User: The target is the bacterial ribosomal silencing factor RsfS: MDTLDKAKLCMKIILERKAVDPVLFEVGKLTSIADYFLIASGTSSRQVQAMANHLLKKMKEAGFRAYGLEGAEEGHWILVDYGDIVIHLFYQPFREFYDLEGLWVEAPRITIDHPDLDGDIP

The starting design is a nanobody: QVQLQESGGGLVQPGGSLRLSCAASGFTFSSYVMSWVRQAPGEGREWVSDINHKGDDAFYADSVKGRFTIARDNVKNTLYLLMDSLKSDDTAVYYCARRDVGLGLSLSALDHWGQGTQVTVSS

Predicted complex (target, then binder):
């Protein structure tokens, strides 16, 4: 599975838990940290924690182990590091406050034209 | 180079008020989230508050919420912590620090620290 397909899998998984406004940035030409950043929100800290737990479970079933996990106890900003992909899950006020996306305004955004839907997801 | 220098600490009675200042230089102050962190005697470092780039929104630790106010003046390149209703548990060295948002919310994402200023709340 190439890295973009892995990133799309991560997006599908978090959408199963109603991730809000997911954005995928192609950052590999701009930084050595990862090839992609996936950024999304939940409407509560508990939803963010549930998304992260679901992501970890489904990715493990698909054969991918996280190298790092930060912020899970609070659920304000959870970072899940898969090496080539880093997932940032925010309780929405923390996403707006910290403006991580402002660091990557020049990075290409990858648009998912038809995300798998399990409700009223844009 | 990046410099952060705190001032305004001192001895204060319980229930009293104090204002800490942090003078910043060597970087574009208005481009960074800024933090206050404290360390009580014999304890680890405790995050106190973050203020966003513009200074129009802030987050607080539960232990200080409603009593402390973080503020910034992006013209004077100065960060403030206004402390009201002080308790003996607020006794600590208070550090001004700069957050590298790309590194997250942990204390390890604070890439530059001041020398600290002592606040002592005693009867």
């Amino acid at each position: 599975m190439d890295t973009l397909d892995k990133a799309k899998l991560c997006m599908k998984i978090i959408l199963e838990r109603k991730a809000v406004d997911p954005v995928l940035f192609e950052v590999g030409k701009l930084t050595s940290i990862a090839d992609y950043f996936l950024i999304a929100s939940g409407t509560s800290s508990r939803q963010v924690q549930a998304m992260a737990n679901h992501l970890l479970k489904k990715m493990k079933e698909a054969g991918f182990r996280a190298y790092g996990l930060e912020g899970a106890e609070e659920g304000h900003w959870i970072l899940v590091d898969y090496g080539d992909i880093v997932i940032h899950l925010f309780y929405q006020p923390f996403r707006e406050f910290y403006d991580l996306e402002g660091l990557w305004v020049e990075a290409p955004r990858i648009t998912i034209d038809h995300p798998d839907l399990d409700g009223d997801i844009p | 180079q990046v410099q952060l220098q705190e001032s305004g600490g001192g001895l204060v009675q319980p229930g009293g008020s104090l204002r800490l200042s942090c003078a910043a230089s060597g970087f574009t102050f208005s481009s960074y989230v800024m933090s206050w962190v404290r360390q009580a005697p014999g304890e680890g470092r405790e995050w106190v508050s973050d203020i966003n780039h513009k200074g129009d929104d802030a987050f607080y630790a539960d232990s200080v919420k409603g009593r402390f106010t973080i503020a910034r003046d992006n013209v004077k390149n100065t960060l403030y912590l206004l402390m009201d209703s002080l308790k003996s548990d607020d006794t600590a060295v208070y550090y001004c620090a700069r957050r590298d948002v790309g590194l997250g919310l942990s204390l390890s994402a604070l890439d530059h620290w001041g020398q600290g200023t002592q606040v002592t709340v005693s009867s």

How does it sit on the target?

Model: All structures and outcomes here are computed, with no experiments behind them. Numbering runs sequentially along each chain.

The nanobody gathers around the target's helical Phe97 and Tyr98. In CDR2, Asn52 and Asp57 rest against Phe97, Asp50 touches both rings and hydrogen-bonds to Tyr98, and Phe59 covers both plus target Phe94. Val33 in CDR1 and Arg99, Val101 and Leu105 in CDR3 also surround Tyr98.

User: Binder Asp57 touches target Phe97, and Leu105 touches target Trp77 and Tyr98. Evaluate the effect of p.Asp57Arg with p.Leu105Phe on affinity.

Model: Predicted affinity decreases. No reliable pose emerges, so contacts cannot show which mutation is responsible.

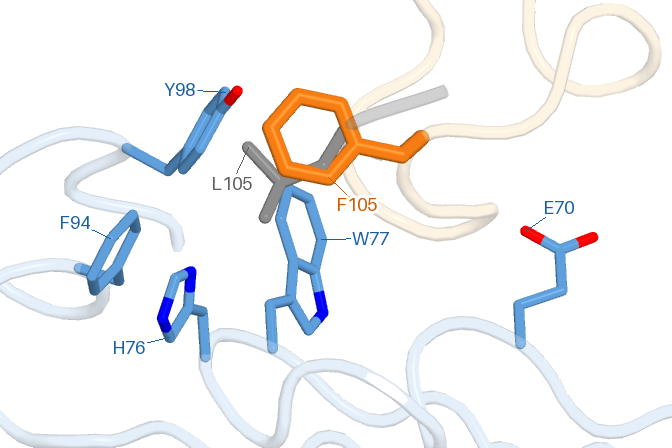
Mutation p.Leu105Phe, old side chain gray and new orange, with target residues including Trp77 and Tyr98 in blue. Each close-up shows one of several predicted models, with close polar atoms joined by dashes; some don't hold up in repeat predictions, and the text doesn't count them.

User: Binder Val101 lies against target Tyr98 and Leu100. Can p.Val101Leu, paired with p.Leu105Arg beside target Trp77, out-bind the start?

Model: No, it is predicted to fall short, and its placement is uncertain. Extra bulk or charge may suit this hydrophobic patch poorly.

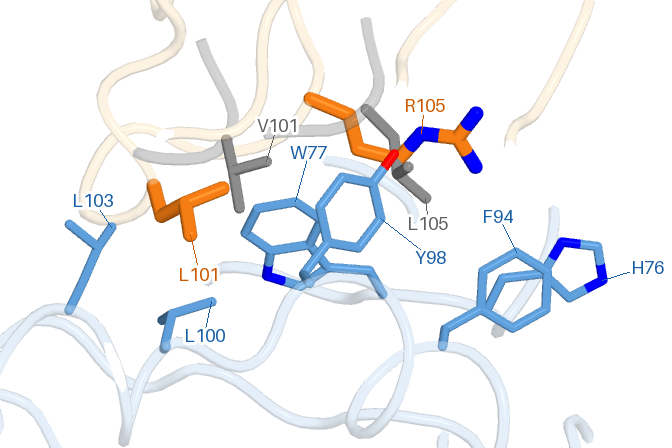
Mutations p.Val101Leu and p.Leu105Arg with target Trp77, Tyr98 and Leu100.

User: Binder Ile51 only grazes target Phe97. Is p.Ile51Leu an upgrade?

Model: No, it's a sideways move in the predictions, so the start stays. Leucine is just as peripheral, which probably explains the tie.

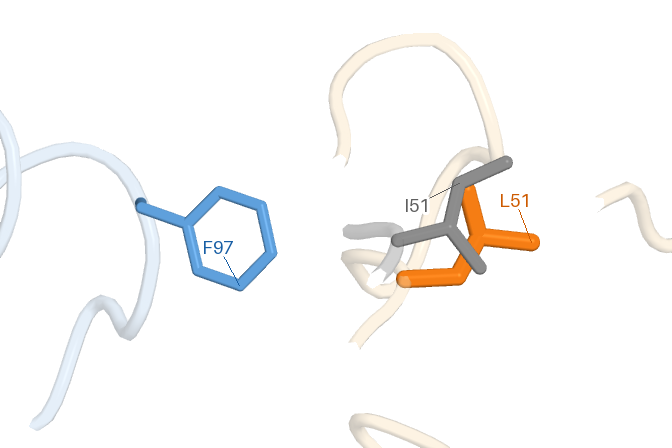
Mutation p.Ile51Leu with target Phe97.

User: Binder Gly104 skims target Trp77, which Leu105 contacts more fully. How does p.Gly104Leu with p.Leu105Arg affect affinity?

Model: Predicted affinity drops sharply, without a dependable pose. Both Arg105 designs lose, hinting that charge is unwelcome there, though replacing glycine could also strain the loop.

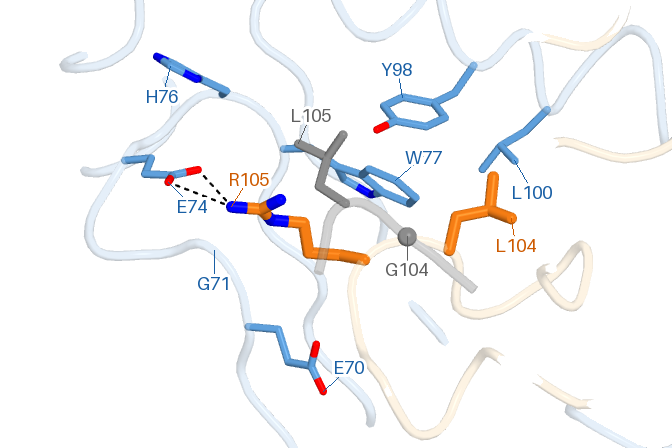
Mutations p.Gly104Leu and p.Leu105Arg with target Glu70, Trp77 and Tyr98.

User: Binder His53 hardly reaches target Tyr98, and binder Leu103 hardly reaches target Glu70. Can p.His53Arg with p.Leu103Arg out-bind the start?

Model: Yes, it is predicted to, and both mutations carry forward. Arg53 hydrogen-bonds to the backbone of target Tyr98 and Asp99, and lies against Asp99, forming a salt bridge. Arg103 merely brushes target Ile33, Glu70 and Leu79. Arginine's reach and charge at 53 look helpful, but neither mutation is tested alone.

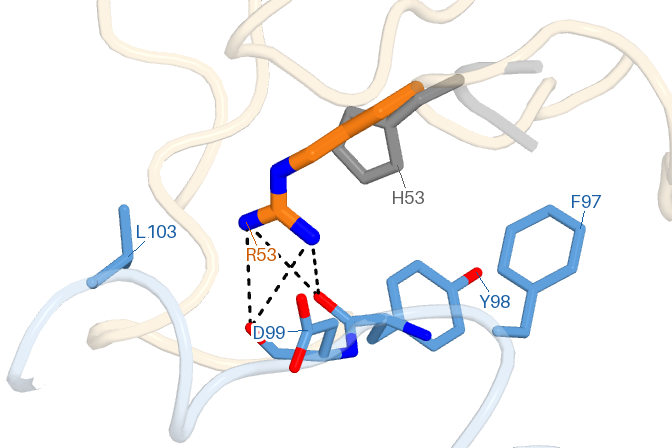
Mutation p.His53Arg with target Tyr98 and Asp99.

User: Binder Ile51 and Arg103 both make only glancing contacts. Is p.Ile51Phe with p.Arg103Val an upgrade over the best design so far?

Model: No, it's a predicted downgrade. Phe51 grazes target Phe97, Val103 grazes target Ile33 and Leu79, and binder Asp50 loses its packing against target Tyr98. The larger ring at 51 may disturb its neighbour.

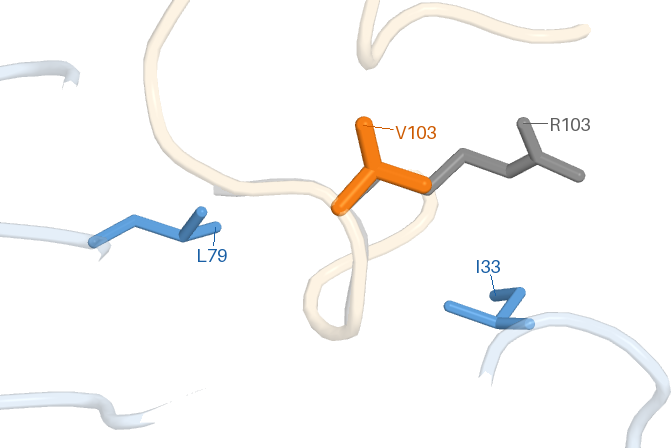
Mutation p.Arg103Val with target Ile33 and Leu79.

User: Binder Val33 meets target Tyr98, while Arg103 skims target Ile33. Evaluate p.Val33Ile with p.Arg103Leu.

Model: There is no discernible effect on predicted affinity, and neither is kept. The new isoleucine meets target Phe97 and Tyr98, and the leucine settles against target Ile33, but Arg53 loses its hydrogen bond to target Asp99's backbone. Gains and losses may cancel.

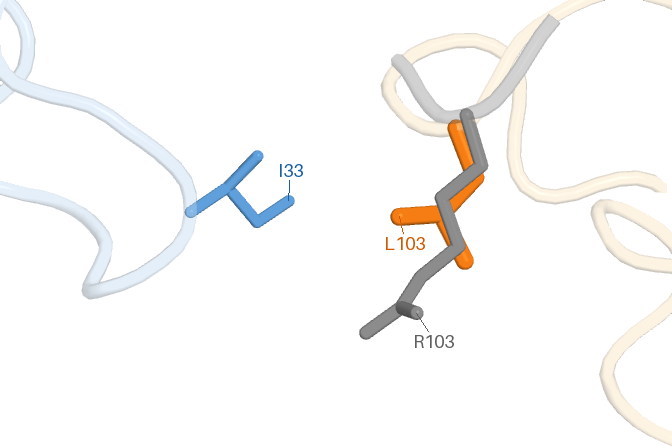
Mutation p.Arg103Leu with target Ile33.

User: Binder Ala58 scarcely contacts target Phe97. Can p.Ala58Arg, with p.Val33Leu beside target Tyr98, out-bind the best design so far?

Model: No, it falls short in the predictions. Leu33 reaches target Phe97 and Tyr98, while Arg58 stays marginal. Binder Phe59 loses its packing on Tyr98, and hydrogen bonds vanish from Arg53 to target Asp99's backbone and from Ser106 to target Glu70, suggesting a shifted fit.

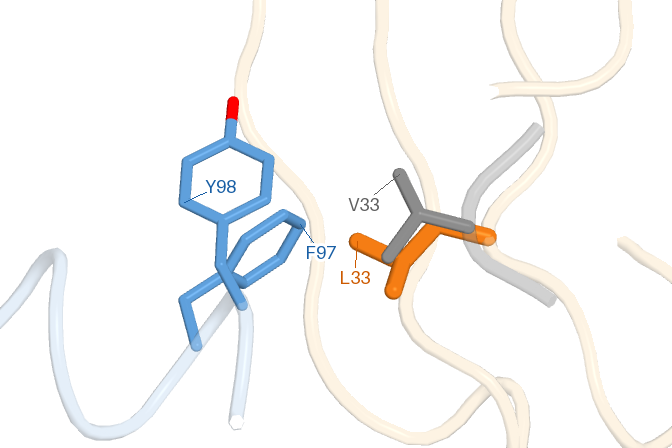
Mutation p.Val33Leu with target Phe97 and Tyr98.

User: Binder Asp50 touches target Phe97 and hydrogen-bonds to Tyr98. Is p.Asp50Leu an upgrade?

Model: No, it's a large predicted downgrade, with no trustworthy pose. Leucine's side chain cannot hydrogen-bond, so the mutation probably removes a polar anchor.

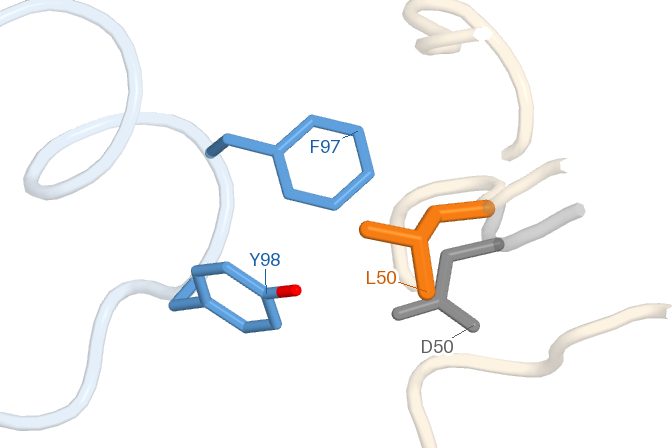
Mutation p.Asp50Leu with target Phe97 and Tyr98.

User: Binder Ile51 brushes target Phe97, and Asp57 rests on it. What does p.Ile51Trp with p.Asp57Tyr do to affinity?

Model: Computed affinity falls steeply. The pose is unresolved, so crowding of CDR2 by two large rings is only a guess.

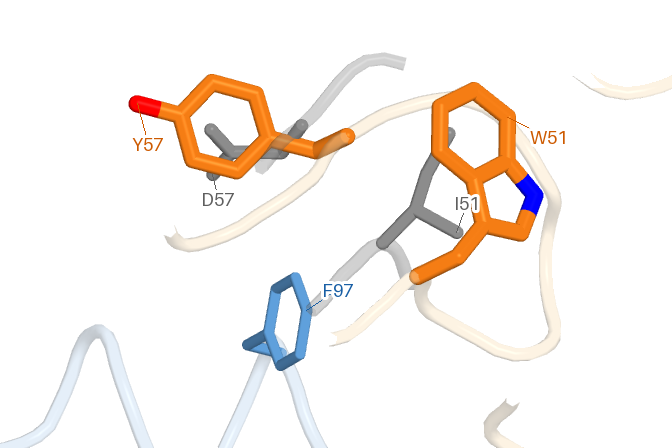
Mutations p.Ile51Trp and p.Asp57Tyr with target Phe97.

User: Binder Gly102 lightly touches target Phe37, His88 and Leu100. Can p.Gly102Ala out-bind the best design so far?

Model: Yes, by prediction it can, and it is kept. Ala102 nestles against target Phe37 and Trp104. Its methyl group probably fills a small hydrophobic space and may steady the loop.

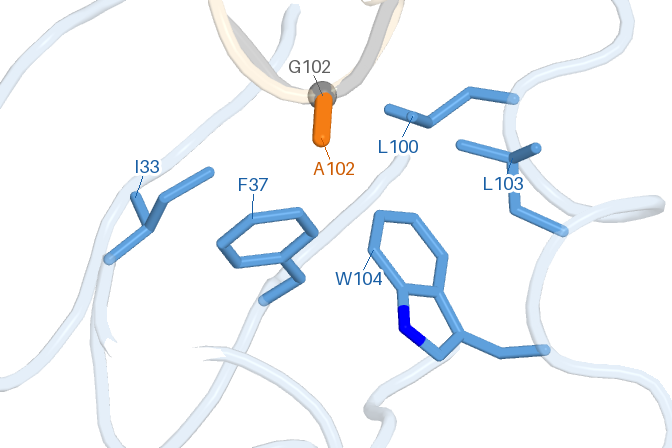
Mutation p.Gly102Ala with target Phe37, Leu100 and Trp104.

User: Binder Asn52 contacts target Phe97, and Arg103 now leans on target Ile33. Is p.Asn52Met with p.Arg103Ala an upgrade?

Model: No, it's a major predicted downgrade, with no reliable placement. Losing a compact polar residue at 52, a long side chain at 103, or both could be responsible.

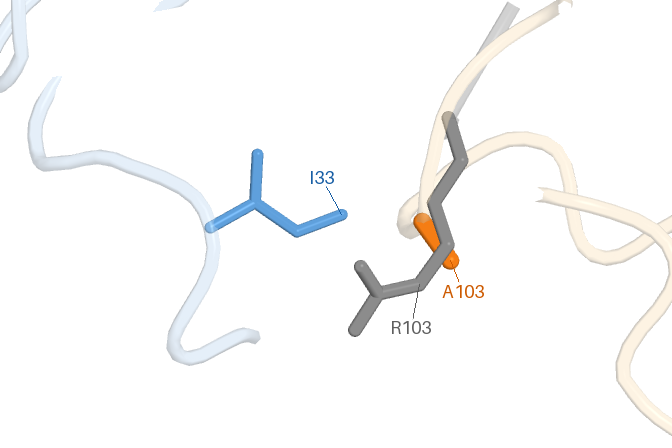
Mutation p.Arg103Ala, laid onto the earlier design's pose, with target Ile33.

User: Binder Asp57 still touches target Phe97, and Leu105 target Trp77 and Tyr98. Evaluate p.Asp57Ala with p.Leu105Phe.

Model: Predicted affinity increases, and both carry forward. Each keeps the same partners. Phenylalanine may fit the aromatic patch better, while alanine removes a charge beside Phe97. Phe105 loses when paired with Arg57, which suggests that 57 prefers something small, although the two backgrounds also differ.

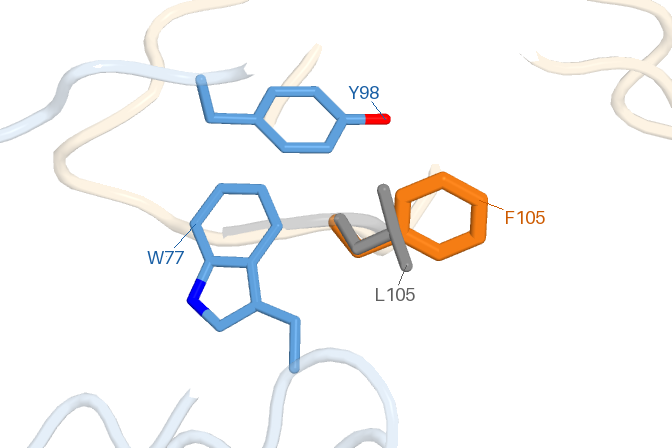
Mutation p.Leu105Phe with target Trp77 and Tyr98.

User: Binder Asn52 sits against target Phe97, and binder Asp100 grazes the target's Ile33 and Leu103. Can p.Asn52Ile with p.Asp100Phe out-bind the best design so far?

Model: No, it is predicted to fall far short, and no clear pose emerges. Both designs that make position 52 hydrophobic fare badly, pointing to a role for asparagine, but each carries another mutation.

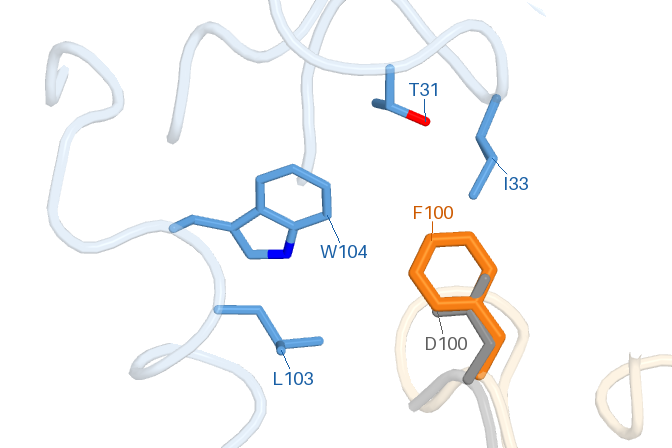
Mutation p.Asp100Phe with target Ile33, Leu103 and Trp104.

User: Binder Arg103 rests on target Ile33, and Ser106 hydrogen-bonds to target Glu70. Is p.Arg103Trp with p.Ser106Ile an upgrade?

Model: No, it's a steep predicted downgrade. Trp103 keeps the Ile33 contact, but Ile106 meets Glu70 without a hydrogen bond, and binder Phe105 stops packing against target Tyr98. The missing hydroxyl and added bulk may unsettle CDR3.

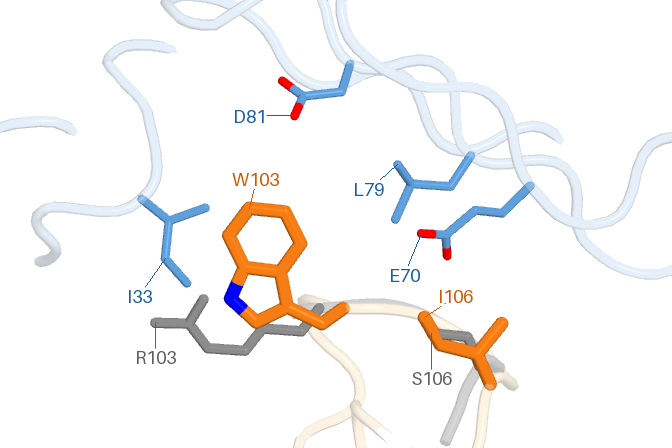
Mutations p.Arg103Trp and p.Ser106Ile with target Ile33 and Glu70.

User: Binder Arg99 lies against target Tyr98. Evaluate the effect of p.Arg99Tyr.

Model: Predicted affinity decreases greatly. Tyr99 touches target Trp77 as well as Tyr98, but binder Asp50 loses its packing on Tyr98. A rigid ring may disrupt an arrangement that flexible, charged arginine supports.

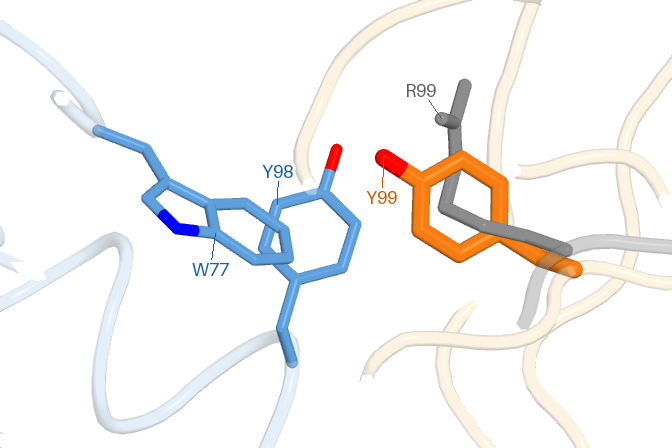
Mutation p.Arg99Tyr with target Trp77 and Tyr98.

User: Which design ranks best overall?

Model: The one combining p.His53Arg, p.Asp57Ala, p.Gly102Ala, p.Leu103Arg and p.Leu105Phe. It has a confidently modelled interface and is predicted to bind far better than the start.

Its sequence is: QVQLQESGGGLVQPGGSLRLSCAASGFTFSSYVMSWVRQAPGEGREWVSDINRKGDAAFYADSVKGRFTIARDNVKNTLYLLMDSLKSDDTAVYYCARRDVARGFSLSALDHWGQGTQVTVSS

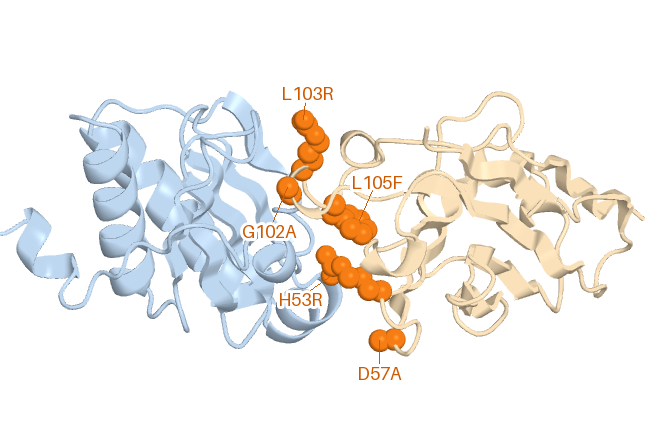
The final complex, target pale blue and binder pale orange, with side chains that differ from the start as orange spheres.

User: What does this target want from a binder?

Model: The predictions favor enclosing target Phe97 and Tyr98 with mixed polar and hydrophobic side chains. On the binder, that means hydrogen-bonding Asp50 and long, flexible Arg99, each supported by a single mutation, alongside compact Val33 and Asn52, small Ala57 and aromatic Phe59. Arg53 reaches target Tyr98's backbone, though its salt bridge is absent from the final model.

In CDR3, they favor hydrophobic Val101 and Phe105 against target Trp77 and Tyr98, Ala102's methyl against target Phe37, Arg103 along target Ile33, and Ser106's hydroxyl at target Glu70.

They disfavor leucine at binder position 50 and tyrosine at 99. Paired mutations also caution, less conclusively, against aromatic rings at 51, large residues at 57, arginine at 105 and hydrophobic replacements at 52 or 106. Overall, they favor added packing that leaves the existing hold on target Tyr98 intact.